# Mutations in a minibinder against a mycobacterial winged helix-turn-helix protein

Target, a winged helix-turn-helix domain-containing protein from Mycobacteriaceae: MSPETPIQTAAQKRLAAKAARQRVCERELEREIYDAAVVQGLTQRQISELVASQSQATIQRILRRIADDPTMLDVKPAEIIDQRTAGIITTQQMMERLLGWSYSVGRVVRINGVATDSYIAGDWDSIETAFYRGQLTGDEFQRLADRQPHADTR

Starting minibinder, 87 residues: ESMKEITEWYVELFPQWAERAAYMIRKGDYEEAYLFARWALEVIERQLEQIERSEELSEEEKERFRREIEEIKREIEALKREAERLI

This is the structural model for those sequences.
Amino acid sequence: MSPETPIQTAAQKRLAAKAARQRVCERELEREIYDAAVVQGLTQRQISELVASQSQATIQRILRRIADDPTMLDVKPAEIIDQRTAGIITTQQMMERLLGWSYSVGRVVRINGVATDSYIAGDWDSIETAFYRGQLTGDEFQRLADRQPHADTR
Amino acid sequence: ESMKEITEWYVELFPQWAERAAYMIRKGDYEEAYLFARWALEVIERQLEQIERSEELSEEEKERFRREIEEIKREIEALKREAERLI
């Protein structure tokens, strides 16, 4: 399968890289907020003052989301791809981590074998999204997809 | 990976693309659903070409894969049209 992504201009690449870096920085900040509150014992007021751009209410919402779902602290495939797009890690580093990831595939919820209208997203959805948005090349997608028949099941 | 194993994985994956596109439509993400379905159809067409030109697959295997893939291709085409209409 050949790549179908159009050639991007230097300006388009810089914009994509900057946007990816913003997303990465936002996730890193949330992890630092968690560390500040839970590990270092700072109050939400102290954290809000240090971050400056976020209210105490925003800090509380971030901490509540992490408490509800601690996997928010993990660096997941979409963020790994953003790190490469931003130039933070190399293509080889990205591929090593993505090839080593144990993916779940999205599926429709079934009750007694009958499909419902509900969908449970999987981590593999992130790889597909990255590919159709041009964040992964066709070759990169193919390498990841070809590994899936032999991947361990979680 | 053998051509048969890779093709079987894709054949299992394609219906999930239809489910994902349908989900995007239900959430009102019509442009996203359209772009996703269009991309999915491009991948499906390339896979169909690979199946037809394969020297590793028997004619019986090619017919089975073709039948399965064409059925899901029609479903994704319908979803693409629905998403496009709703944009």
């Amino acid at each position: 399968m050949s790549p179908e992504t159009p050639i991007q201009t230097a300006a388009q690449k810089r914009l994509a890289a900057k946007a990816a870096r913003q997303r990465v920085c936002e996730r890193e900040l949330e992890r630092e907020i968690y560390d500040a509150a839970v590990v270092q014992g700072l109050t939400q007021r102290q954290i809000s003052e240090l971050v400056a751009s976020q209210s105490q209410a925003t800090i509380q919402r971030i901490l509540r989301r992490i408490a509800d779902d601690p996997t928010m602290l993990d660096v997941k495939p979409a963020e790994i791809i953003d790190q490469r797009t931003a130039g933070i890690i190399t293509t080889q580093q990205m591929m090593e981590r993505l090839l080593g990831w144990s993916y779940s595939v999205g599926r429709v919820v079934r009750i007694n074998g009958v499909a419902t209208d509900s969908y449970i997203a999987g981590d593999w959805d992130s790889i597909e999204t990255a590919f159709y948005r041009g964040q992964l090349t066709g070759d990169e997608f193919q390498r990841l997809a070809d590994r899936q028949p032999h991947a361990d099941t979680r | 990976e053998s051509m048969k194993e890779i093709t079987e994985w894709y054949v299992e994956l394609f219906p999930q693309w239809a489910e994902r596109a349908a989900y995007m439509i239900r959430k009102g993400d019509y442009e996203e659903a359209y772009l996703f379905a269009r991309w999915a159809l491009e991948v499906i067409e390339r896979q169909l070409e690979q199946i037809e030109r394969s020297e590793e697959l028997s004619e019986e295997e090619k017919e089975r894969f073709r039948r399965e893939i064409e059925e899901i291709k029609r479903e994704i085409e319908a979803l693409k049209r629905e998403a496009e209409r709703l944009i």

Binder helices 1 and 2 faced a target site combining aromatic residues (Y119, W124, F131, Y132), acids (D125, E128, D146) and arginines (R110, R133). All structures and binding effects were computed, not measured. Each design was built from, and compared with, the best so far, called the incumbent.

## L35E and V43I

On binder helix 2, L35 grazed target Y132 and V43 grazed F131. Together, L35E and V43I were predicted to be harmful. No reliable pose emerged, leaving the cause unclear.

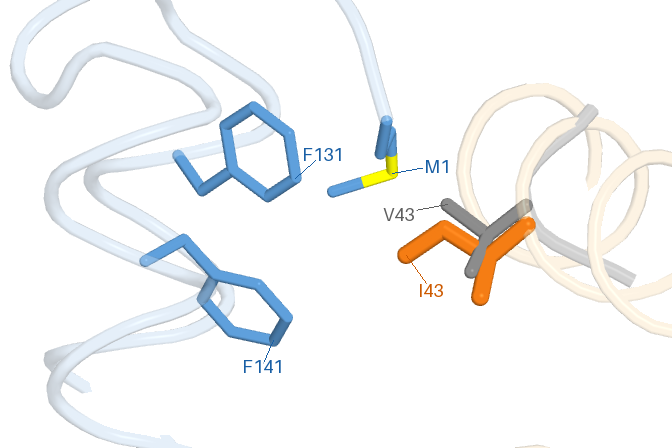
V43I overlaid on the earlier pose near target F131 and F141, with the old side chain gray, the new orange and target residues blue. Each close-up shows one of several predicted models, with close polar atoms joined by dashes; a bond that most other predictions lack is treated as absent in the text.

## R20Y and W39I

R20Y replaced a helix 1 arginine that lay against target Y119 and D125, salt-bridged E128 and hydrogen-bonded T129. W39I shrank a helix 2 residue touching target E128, F131 and Y132. Predicted affinity fell, and the binder's placement became uncertain. Losing a positive charge beside two acids may have contributed.

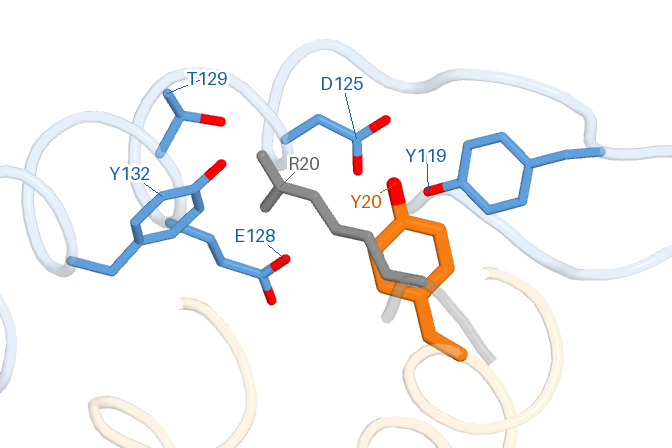
R20Y beside target Y119, D125, E128 and T129.

## E1G

E1G removed the binder's first side chain, which rested on target H150. The mutation was predicted to be harmless. Glycine made no lasting contact and binder R20 left target Y119, suggesting that neither interaction mattered much here. The incumbent stayed.

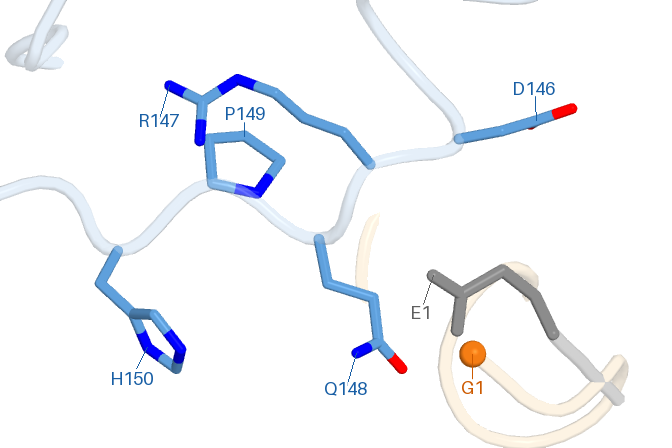
E1G near target P149 and H150.

## Y23E

Y23E exchanged a helix 1 ring lying against target Y119 for an acid. Predicted affinity hardly moved, and the mutation was not kept. Glutamate found no steady partner, but the binder also sat differently, which complicated any reading of the ring's value.

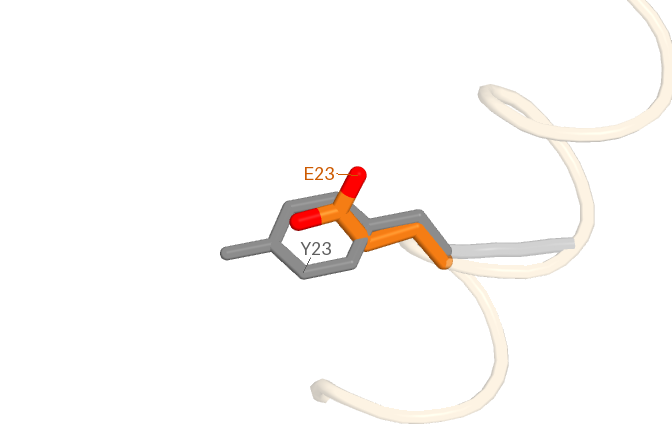
Y23E, with the old binder overlaid on the new pose.

## E5D and F36G

E5D shortened a helix 1 acid that brushed target P149 and H150, while F36G removed a helix 2 ring contacting target Y132. By the model, this design was less likely to bind. It had no dependable pose; glycine may have cost both aromatic packing and helix stability, though its effect was not isolated.

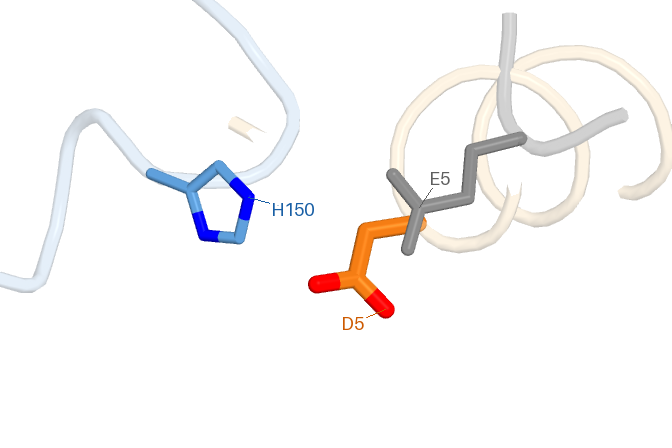
E5D near target H150.

## W9I and R26Y

On binder helix 1, W9 nestled among target W124, A145, Q148 and P149, whereas R26 only skimmed D117. The predicted effect of W9I with R26Y was strongly negative. No convincing pose remained. Isoleucine plausibly could not fill the space of the broad indole ring, but R26Y may have shared the blame.

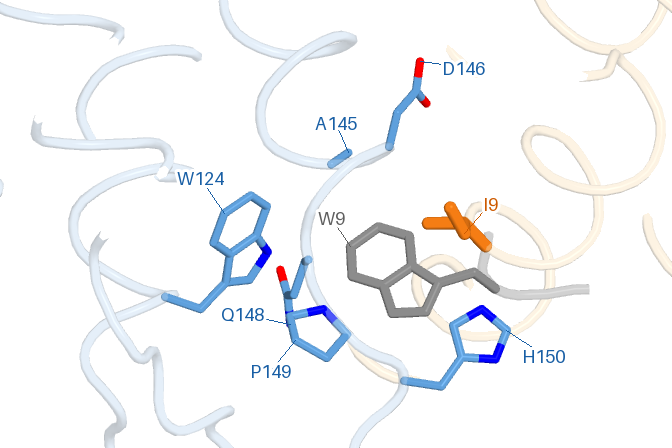
W9I among target W124, A145, Q148 and P149.

## Q16E and R20Y

Q16E put an acid where helix 1 touched target V105, and R20Y again removed the salt bridge to target E128. The pair was predicted to impair binding and gave no trustworthy pose. Both mutations made the binder more negative, probably a poor match for target D125 and E128.

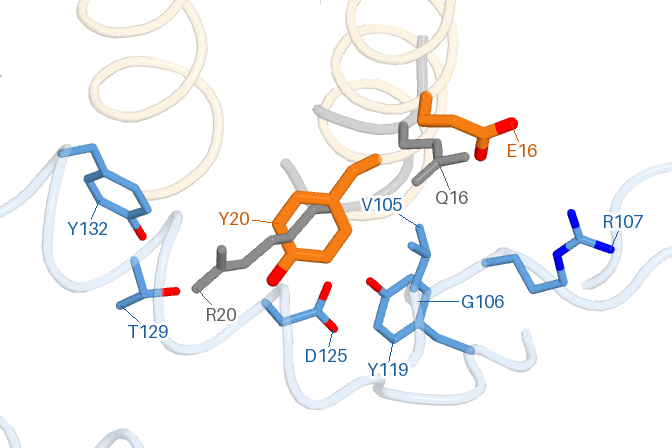
R20Y and Q16E near target V105, Y119 and D125.

## E1P and R20K

E1P changed the binder residue touching target H150, and R20K changed the arginine spanning target Y119, D125, E128 and T129. Predicted affinity rose sharply, making this design the incumbent. P1 lay against target P149 and H150, while K20 retained Y119 and salt-bridged both D125 and E128. Lysine's compact charged tip may have fitted better between the acids, although proline could also have contributed.

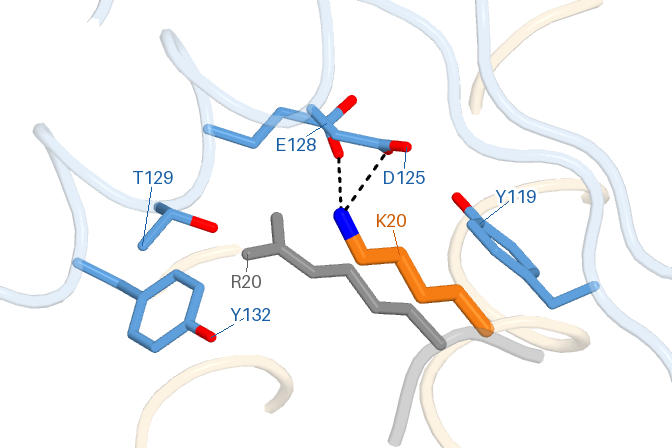
R20K beside target Y119, D125 and E128.

## E32Q and R38A

On binder helix 2, E32 packed against and hydrogen-bonded target Y132 and salt-bridged R133; R38 had no regular target partner. Combining E32Q and R38A had a negative predicted effect. Q32 only brushed Y132 and A38 made no steady contact, so the loss of glutamate's interactions was the likelier cause.

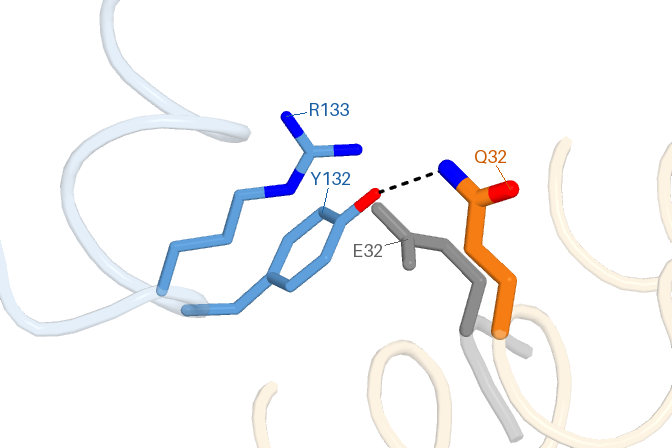
E32Q beside target Y132 and R133.

## E19D

E19D shortened a helix 1 acid that touched target V108 and paired with R110. It was predicted to be helpful and joined the incumbent. Aspartate kept both interactions, so the contacts did not explain the gain; perhaps the shorter side chain gave up less freedom on binding.

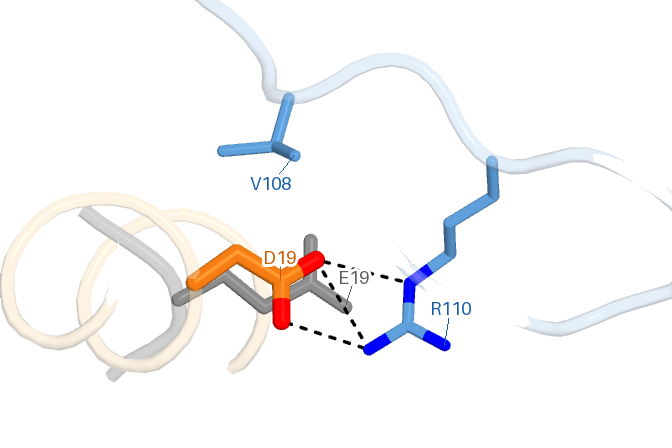
E19D beside target V108 and R110.

## W17Q

W17Q replaced a helix 1 tryptophan that leaned on and hydrogen-bonded target E128. The predicted effect was neutral, and W17 stayed. Glutamine preserved the hydrogen bond while binder Q16 settled against target V105, possibly offsetting the missing ring.

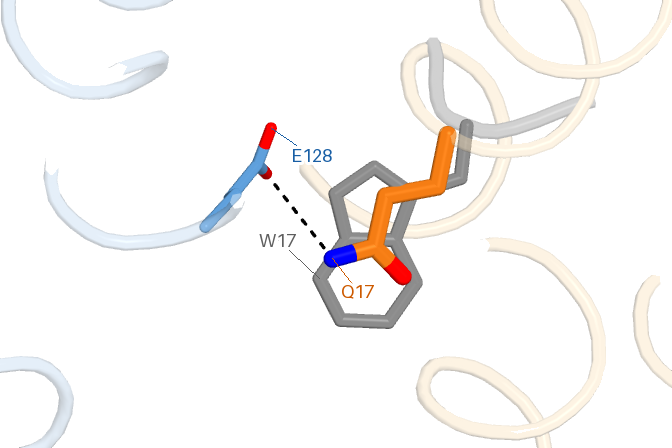
W17Q beside target E128.

## I6R and Q16A

On binder helix 1, I6 rested on target D146, and Q16 now only grazed G106, R107 and V108. I6R with Q16A left predicted affinity about level, and neither was kept. R6 added a salt bridge to D146, A16 skimmed G106, and binder Y10 and Q47 gained hydrogen bonds to target Q142. These polar contacts may merely have repaid the cost of displacing water.

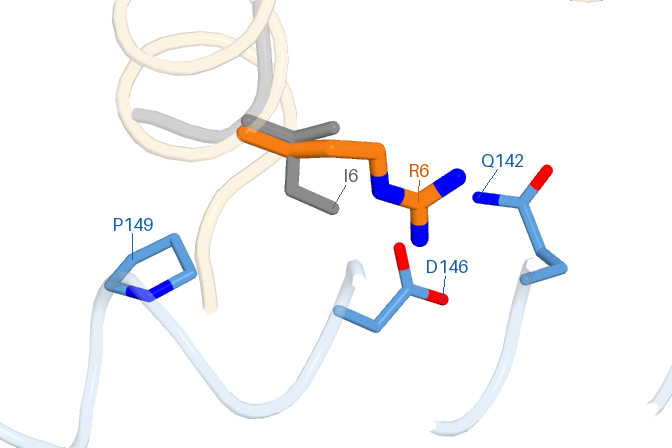
I6R near target Q142, D146 and P149.

## E12W and W39A

E12W enlarged a helix 1 residue with no steady target contact, and W39A trimmed the helix 2 residue lying on target F131 and Y132. The design was predicted to improve binding, so both were carried forward. W12 reached target V105, A39 still touched both rings, and binder Y10 gained a hydrogen bond to target D146. The new hydrophobic contact may have helped while a methyl group sufficed at 39, but neither mutation was tested alone.

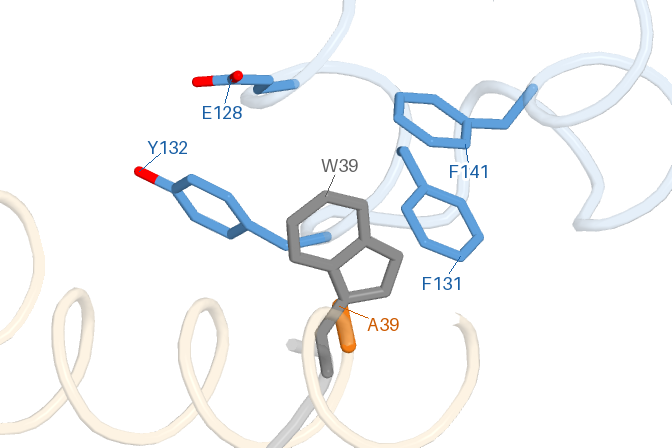
W39A near target F131, Y132 and F141.

## E32W and Q47M

On helix 2, E32W replaced the acid engaging target Y132 and R133, and Q47M replaced a glutamine barely reaching target Q142 and D146. Predicted affinity fell steeply. W32 touched Y132 and R133 without the hydrogen bond or salt bridge, and M47 had no stable partner. Binder L35, F36 and R46 lost packing against target Y132, E128 and Q142, respectively, although K20 gained contact with G106. As with E32Q, the missing charge was a likely cause, perhaps compounded by bulk.

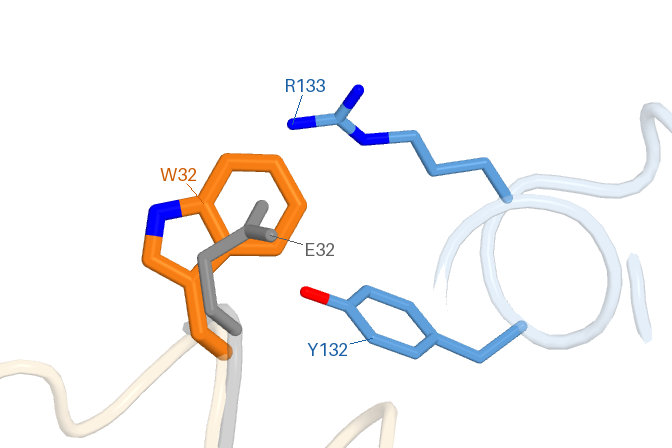
E32W beside target Y132 and R133.

## L35K

L35K introduced a positive charge where helix 2 lay against target Y132. By the model, binding was about as likely as before, and the incumbent stood. Lysine still contacted the ring, presumably through its hydrocarbon stem.

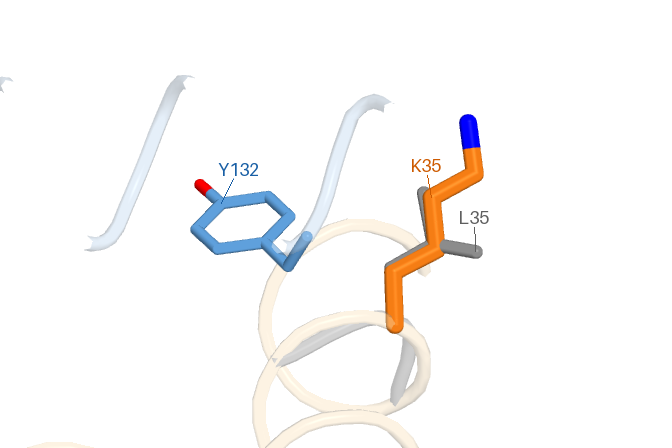
L35K beside target Y132.

## The final design and what the predictions favored

The best design carried E1P, E12W, E19D, R20K and W39A, and its predicted binding was far better than that of the start.

Final sequence: PSMKEITEWYVWLFPQWADKAAYMIRKGDYEEAYLFARAALEVIERQLEQIERSEELSEEEKERFRREIEEIKREIEALKREAERLI

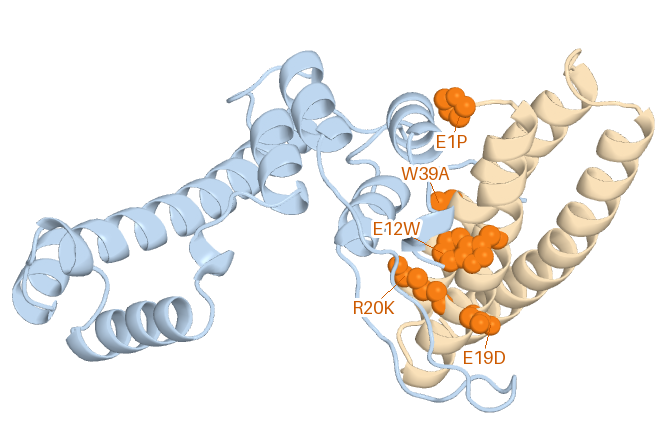
The final complex, with the target pale blue, the binder pale orange and the mutated side chains as orange spheres.

The predictions favored matched charges: binder D19 against target R110, binder K20 between target D125 and E128, and binder E32 against target Y132 and R133. They also favored designs with aromatic packing by binder W9 near target W124, W12 on V105 and F36 on Y132. Of these preferences, only D19 was isolated by a single mutation.

Binder positions 6, 17, 23 and 35 tolerated at least one polar replacement, and alanine sufficed at 39 alongside W12. The paired mutations argued against neutralizing or enlarging binder E32, placing tyrosine at 20, or stripping the rings from 9 and 36.